# Mutating a minibinder against OLC1v1000770C1

The target is OLC1v1000770C1, from *Oldenlandia corymbosa* var. *corymbosa*.

Target sequence: MQLFVPVLANDHYYLYVFNMLDGRVEVLDNMDTAIKHNIPFVAKYGETYNFLVEPFARYANSQRAIVAYARLRKLKEPKIIDLPWSNSENKTDCAVYMMCHMKTYKAGVDGYNCGIPPIGRTTRQKDAHQNKLDKLRIKYLT

Starting minibinder: SSLRFIFVIKIKDKSNPERLERRLLRYARDDDDDDDDDEAFQRFLRQADDVDKKRSPNDIYVFVFVKEDDDN

The predicted pose of the binder on its target:
């Protein structure tokens, strides 16, 4: 059982993934700068994570998910996933990135790949990245 | 694997962080248990649109999906 947890804060969507079998928590954020600047997790993402444990425990209990309930009391420190477009300035497509991650995420895979090409440095590479986002926006939002 | 939209949580970000206001805005009902991932996304999009019309700048909204994965 995995919980996919979109968060809307400061006009920005990003994603938590809770793996309830092993207590791992991952963050996927197209605008994350914490990895590159060694910023403490709480300084970037605040205390939102700490407030989620109780409602999730109540949900797990309501589903009689005993293993998930026990894991919620012993969650590992959240791991920020190093995405190729982390630290992007794209404020308009954050929901598209987030929904793509929810569709493509697989637990236990080294080197995350969601099918979006890297931004790159050339105009052609930047256009390819943006064209993929535009196609996904149509697919998800229509 | 199938995705189910479960609930929305509102966290009110005030200057007094010891007081957390949480609201359950929407709960996904079992009578809508079509297992289509597109259905879960459409419910999310409707909730997100409603949130966008009503939100305060300091509020934090959390959406929750469950994914059951039979393929370990």
């Amino acid at each position: 059982m995995q919980l996919f947890v979109p968060v809307l804060a400061n006009d920005h969507y990003y994603l938590y993934v809770f793996n309830m079998l092993d207590g791992r928590v991952e963050v996927l954020d197209n605008m994350d700068t914490a990895i590159k600047h060694n910023i403490p997790f709480v300084a970037k993402y605040g205390e939102t994570y700490n407030f989620l444990v109780e409602p999730f425990a109540r949900y797990a209990n309501s589903q009689r998910a005993i293993v998930a309930y026990a894991r919620l009391r012993k969650l590992k420190e959240p791991k920020i996933i190093d995405l190729p477009w982390s630290n992007s300035e794209n404020k308009t497509d954050c929901a598209v990135y987030m929904m793509c991650h929810m569709k493509t995420y697989k637990a236990g895979v080294d080197g995350y790949n969601c099918g979006i090409p890297p931004i790159g440095r050339t105009t052609r590479q930047k256009d390819a990245h943006q064209n993929k986002l535009d196609k996904l926006r149509i697919k998800y939002l229509t | 694997s199938s995705l189910r939209f479960i609930f929305v949580i509102k966290i009110k970000d005030k200057s007094n962080p010891e007081r957390l206001e949480r609201r359950l805005l929407r709960y996904a009902r079992d009578d809508d248990d079509d297992d289509d991932d597109d259905e879960a996304f459409q419910r999310f999009l409707r909730q997100a649109d409603d949130v966008d019309k009503k939100r305060s700048p300091n509020d934090i909204y959390v959406f929750v999906f469950v994914k059951e994965d039979d393929d370990n």

All structures and binding effects here come from computation rather than measurement.

## The binder's strands and second helix

What does Val62→Glu do in the binder's second strand? The mutant ranks far lower than the starting design, which remains the baseline. Val62 rests against the target's Val7 and Leu52, whereas with glutamate the binder has no reliably predicted position. The likely problem is a negative charge in a greasy patch where neither of those neighbours can compensate for it.

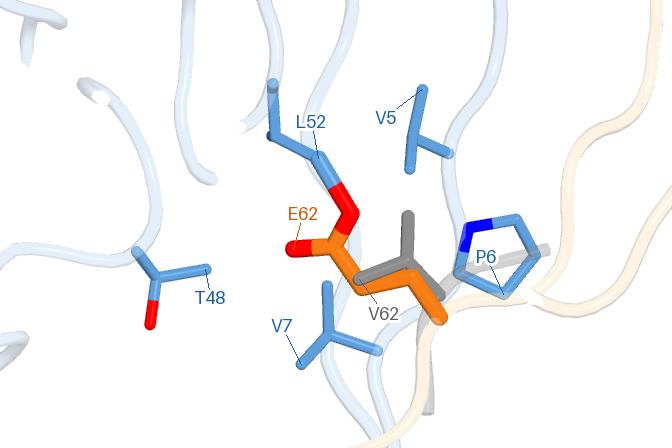
Val62→Glu, with the old side chain gray, the new one orange and target residues, including Val7 and Leu52, blue. Only one of the repeated predictions is pictured each time, with dashes for its possible hydrogen bonds; the text follows the consensus of the predictions, so the two can differ.

How about Phe44→Val/Phe63→Tyr, in the second helix and second strand? The modelled interface deteriorates, and neither mutation is kept. Phe44 reaches the target's Pro6, Tyr13, Met98 and Met99, but the shorter valine only grazes Met98. Tyr63 preserves the backbone hydrogen bond and packing with target Pro6. An underfilled hydrophobic patch is a plausible cause, although this pair alone cannot separate the two mutations.

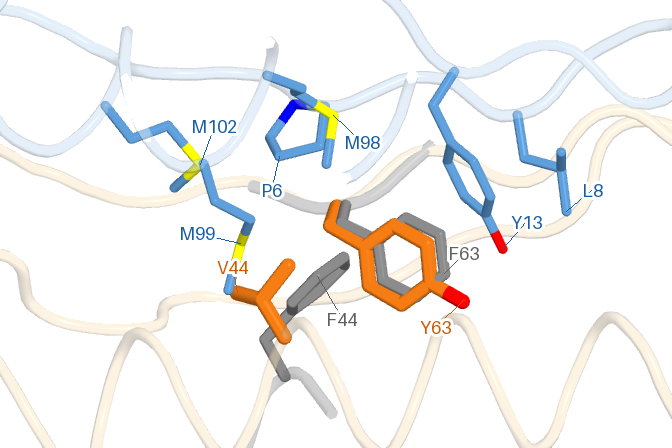
Phe44→Val/Phe63→Tyr among the target's Pro6, Leu8, Tyr13, Met98, Met99 and Met102.

What happens with Ile6→Val in the first strand? This mutant ranks higher and becomes the baseline. Valine is one carbon smaller but still meets the target's Tyr59, and binder Ile11 gains a contact with target Thr48. The smaller side chain may let the strand settle a little differently, though the contacts offer no firm explanation.

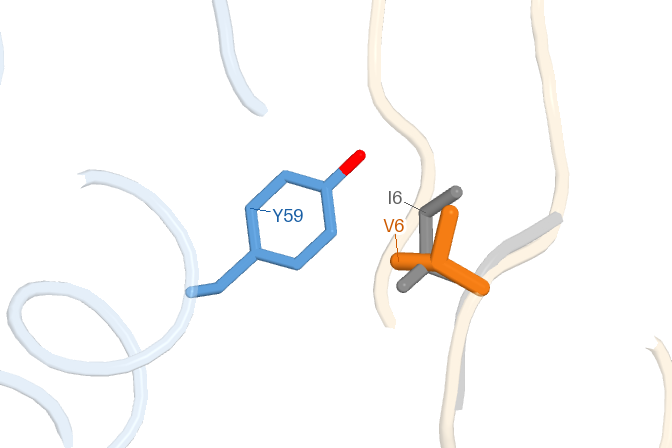
Ile6→Val beside the target's Tyr59.

## The first helix and the loop before it

Does Pro17→Arg/Ala28→Leu, both in the first helix, make a difference? Yes, the modelled interface improves, and both mutations are carried forward. Pro17 only brushes the target's Phe51. Arg17 lies against Phe51 and Pro55, hydrogen-bonds to the Phe51 backbone and forms a salt bridge with Glu54. Where Ala28 has no lasting contact, Leu28 reaches target Tyr59 and Gln63. Binder Glu21 also gains a salt bridge with target Arg58.

Arginine seems well suited here, because its long stem can cover nonpolar surface while its charged tip finds polar partners. Leucine adds hydrophobic reach, however, so the gain could come from either mutation or both.

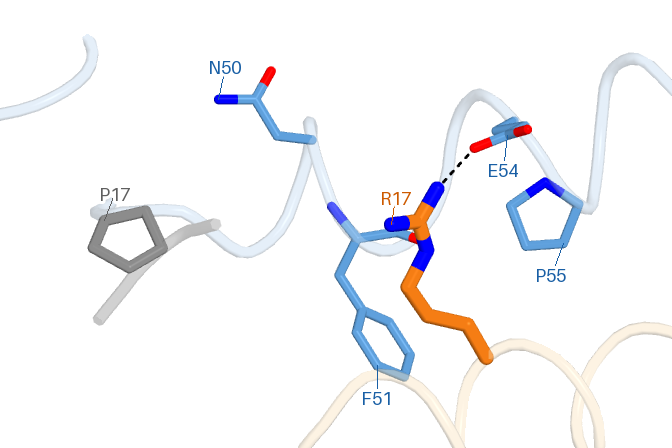
Pro17→Arg near the target's Asn50, Phe51, Glu54 and Pro55, with the old binder laid onto the new pose.

What about the neighbouring Asn16→Asp? It ranks higher and joins the baseline. The direct contact actually shrinks, since Asn16 leans on the target's Phe51 and aspartate hardly reaches it. Elsewhere, binder Leu24 gains target Pro55, Leu28 trades target Gln63 for Leu3, and Lys67 hydrogen-bonds to the backbone of target Met102, while Ile11 loses target Thr48. Aspartate often stabilizes the beginning of a helix, so the benefit may be indirect.

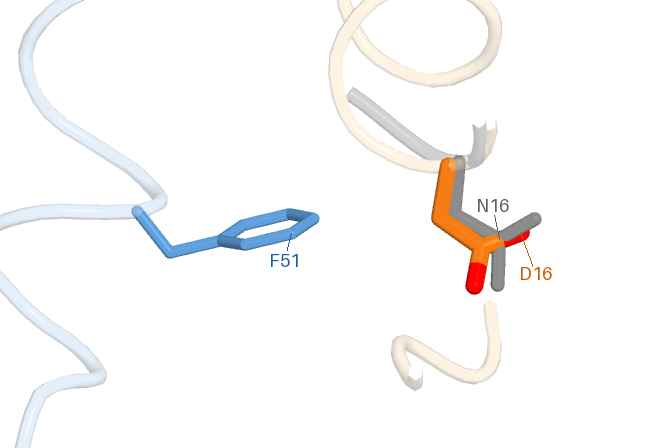
Asn16→Asp next to the target's Phe51.

How does the same helix respond to Leu20→Phe/Leu25→Phe? The ranking is about the same, so the baseline keeps its leucines. Leu20 touches the target's Pro55, and Phe20 adds Phe51, Leu52 and Phe56. Leu25 touches target Tyr59, and Phe25 adds Arg58 and Ser62. Meanwhile, binder Leu24 loses target Tyr59 and binder Phe44 loses target Met99. Those losses may offset what the larger rings bring.

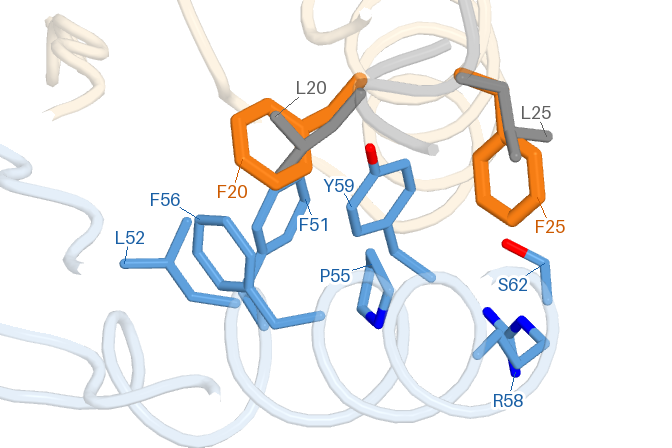
Leu20→Phe/Leu25→Phe with the target's Phe51, Leu52, Pro55, Phe56, Arg58, Tyr59 and Ser62.

Does Asp13→Thr, in the loop before this helix, matter? The modelled interface is essentially unchanged, and the mutation is left out. Both side chains only skim the target's Phe51, which suggests that the charge at this position contributes little to the interface.

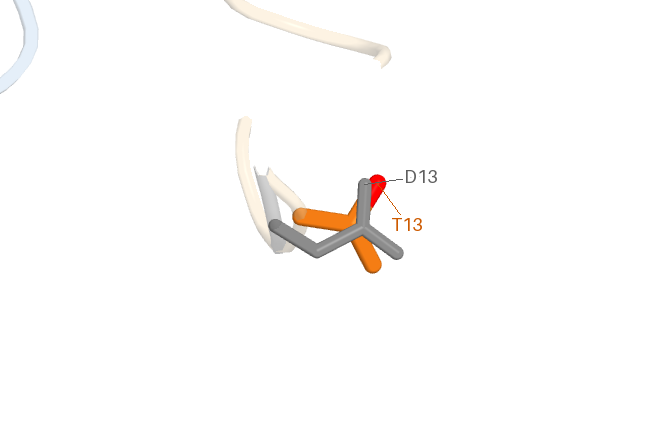
Asp13→Thr, with no target residue close enough to be drawn.

And Ile11→Val, in the same loop? It ranks about level with the baseline, which keeps isoleucine. Valine maintains the contact with the target's Phe51, so either branched side chain appears adequate. Binder Arg17 loses its hydrogen bond to the Phe51 backbone at no evident cost.

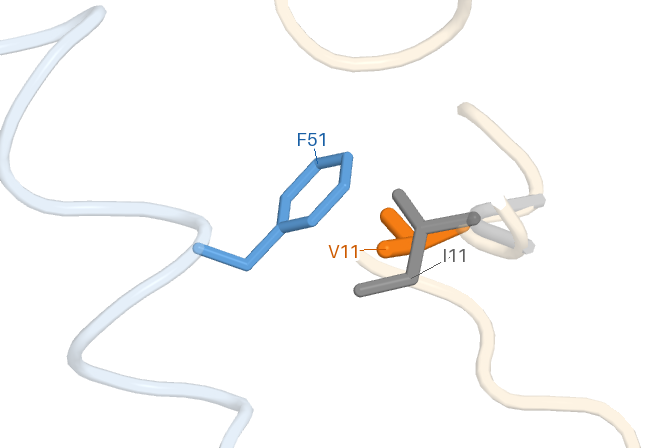
Ile11→Val alongside the target's Phe51.

## The second strand and its surroundings

What does Phe65→Arg do in the second strand? The modelled interface deteriorates sharply, and the baseline stands. Phe65 pairs through its backbone with the target's Phe4, while its ring nestles among Phe4, Pro6 and Met102. With arginine, no dependable arrangement of the complex emerges. Arginine could in principle make the same backbone bond, so the likelier trouble is replacing a ring with a charge in nonpolar surroundings.

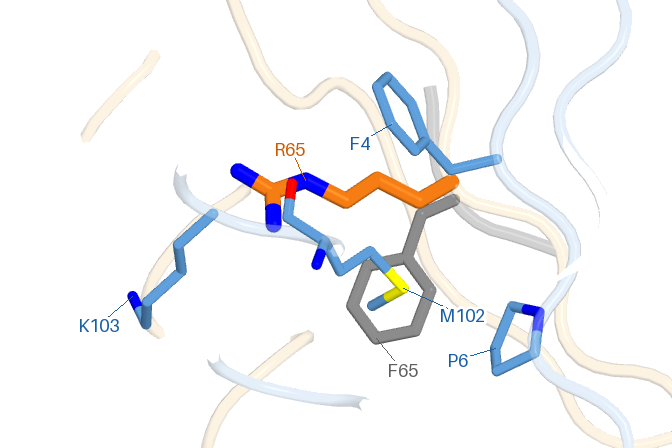
Phe65→Arg among the target's Phe4, Pro6, Met102 and Lys103.

Where does Leu25→Phe/Val62→Gly, spanning the first helix and second strand, land? It ranks lower and is set aside. Phe25 meets the target's Ser62 in place of Tyr59. Gly62 gives up valine's contact with target Leu52 and only just reaches Val5 and Pro6. Among other shifts, binder Arg17 loses its hydrogen bond to target Phe51 and its salt bridge with Glu54.

Glycine is the stronger suspect, since it removes a hydrophobic side chain and tends to loosen strands, and Phe25 is tolerated alongside Phe20. Neither mutation is tested alone, though.

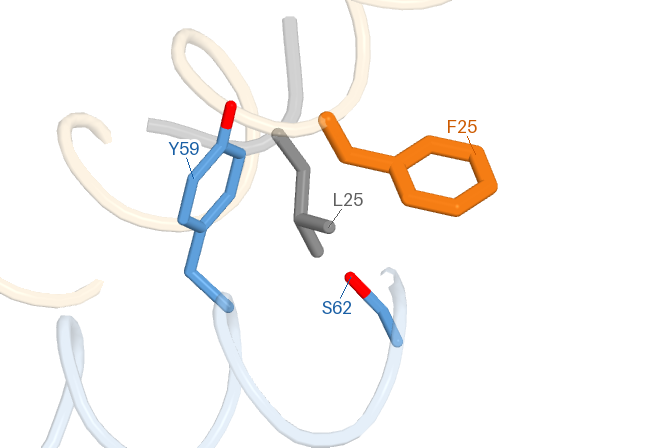
Leu25→Phe near the target's Tyr59 and Ser62.

What comes of Phe44→Tyr/Pro57→Gln, in the second helix and the loop before the second strand? The mutant ranks far lower and is dropped. In the baseline, Phe44 sits against the target's Tyr13, Met98 and Met99, while Pro57 grazes target Asn10. The mutant cannot be placed on the target with any certainty. Burying a hydroxyl beside the methionines could be costly, as could losing proline's rigidity in the loop, and the two effects cannot be told apart.

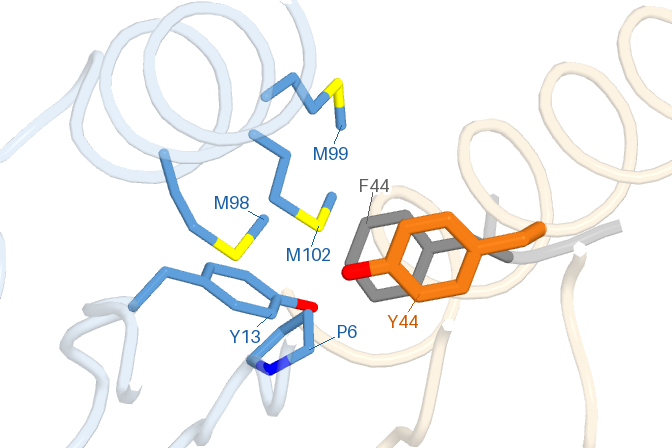
Phe44→Tyr with the target's Pro6, Tyr13, Met98, Met99 and Met102.

How does Asp59→Thr fare in that same binder loop? The modelled interface deteriorates greatly, so aspartate stays. Both residues make only glancing contact with the target's Leu8 and Ala9, which does not explain the drop. The losses lie elsewhere: binder Arg55 leaves target Leu8, Phe44 leaves target Tyr13, and Arg17 loses its hydrogen bond to target Phe51. Aspartate may help shape the turn leading into the strand.

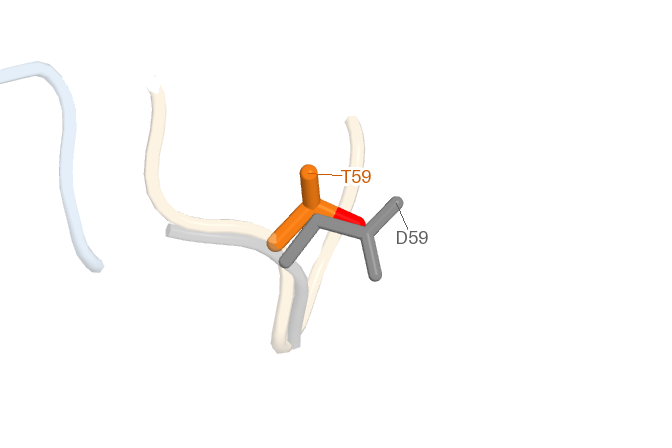
Asp59→Thr, with no target residue near enough to appear.

What does the second strand's Phe63→Tyr do by itself? The ranking holds roughly steady, and the baseline keeps phenylalanine. Tyrosine retains the backbone bond to the target's Pro6 and the packing against Pro6 and Tyr13. It also adds a hydrogen bond to Tyr13, which may merely replace one with water. This points to Phe44→Val as the harmful half of the earlier pair, although the baseline has changed since then.

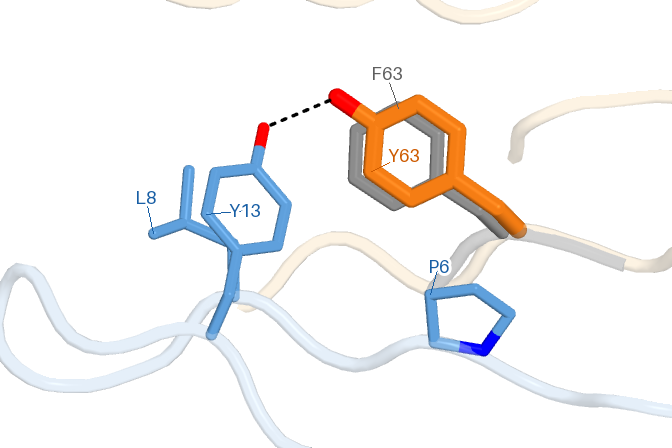
Phe63→Tyr beside the target's Pro6, Leu8 and Tyr13.

Does Gln42→Leu in the second helix shift anything? The mutant ranks much like the baseline and is not adopted. Gln42 hydrogen-bonds to the backbone of the target's Tyr140, whereas leucine makes no persistent contact. That bond appears to be dispensable.

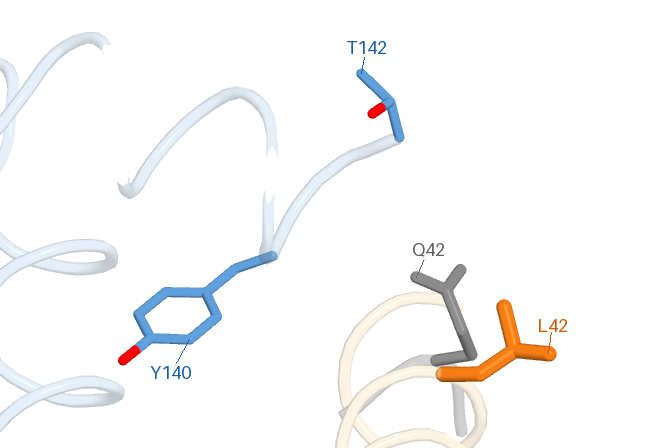
Gln42→Leu near the target's Tyr140 and Thr142.

Back in the loop, what about Asp59→Gly? It ranks far lower, leaving the baseline in place. Glycine scarcely meets the target's Leu8 and lacks aspartate's faint contact with Ala9. Binder Phe44 and Leu45 gain some packing, but Asp37 loses its salt bridge with target Lys103, Phe41 loses target Met99, and Arg17 again loses its bond to target Phe51. Glycine has no side chain to crowd its neighbours, so the loss of aspartate itself may be what matters.

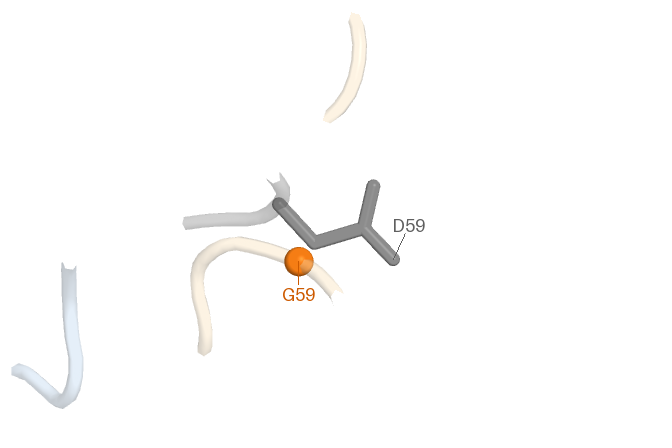
Asp59→Gly, with no target residue within drawing range.

And what happens with a large aromatic residue there, Asp59→Tyr? The modelled interface deteriorates severely, and the mutation is discarded. Aspartate's light touch on the target's Leu8 and Ala9 gives way to a complex with no trustworthy predicted geometry. Branched, tiny and bulky replacements all do badly, consistent with a role for aspartate's charge or loop-shaping ability that its direct contacts do not reveal.

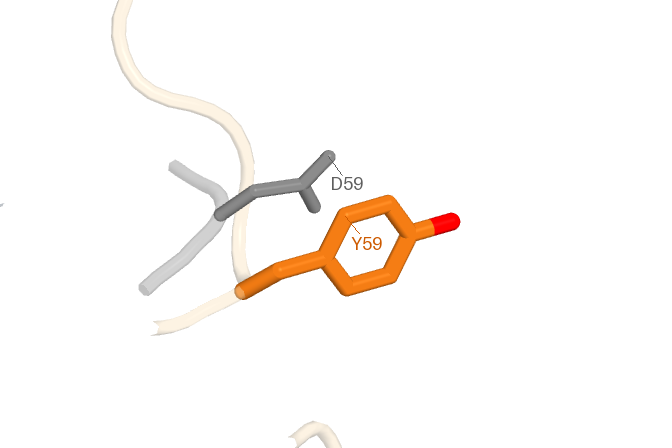
Asp59→Tyr, with no target residue close enough to show.

## The interface as a whole

The best design carries Ile6→Val/Asn16→Asp/Pro17→Arg/Ala28→Leu. It ranks far higher than the starting design, and its interface is predicted with confidence.

Final minibinder: SSLRFVFVIKIKDKSDRERLERRLLRYLRDDDDDDDDDEAFQRFLRQADDVDKKRSPNDIYVFVFVKEDDDN

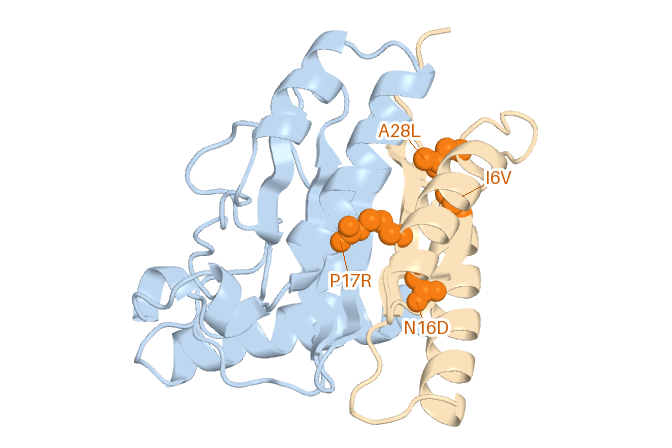
The whole final complex, with the target pale blue, the binder pale orange and side chains that differ from the start as orange spheres.

The predictions favor a binder strand that pairs with the target's, with binder residues 61, 63, 65 and 67 bonding to the backbones of target Leu8, Pro6, Phe4 and Gln2. Along it, they prefer a compact hydrophobic residue at 62 and phenylalanine at 65, while 63 accepts phenylalanine or tyrosine. The binder's Phe41, Phe44 and Leu45 cover the nonpolar surface around target Met99, and phenylalanine looks safest at 44, though its replacements appear only in paired mutants.

Against the target helix running through Phe51 and Tyr59, the favored binder presents leucines at 20, 24, 25 and 28, with Arg17 and Glu21 meeting the opposite charges of target Glu54 and Arg58. Binder Val6 and Asp16 are also preferred, possibly for indirect reasons. Larger rings at 20 and 25 together bring no net gain.

The predictions argue against putting charge into the hydrophobic sites at binder positions 62 and 65, and probably against removing the side chain at 62. They also strongly favor keeping binder Asp59, even though it hardly meets the target.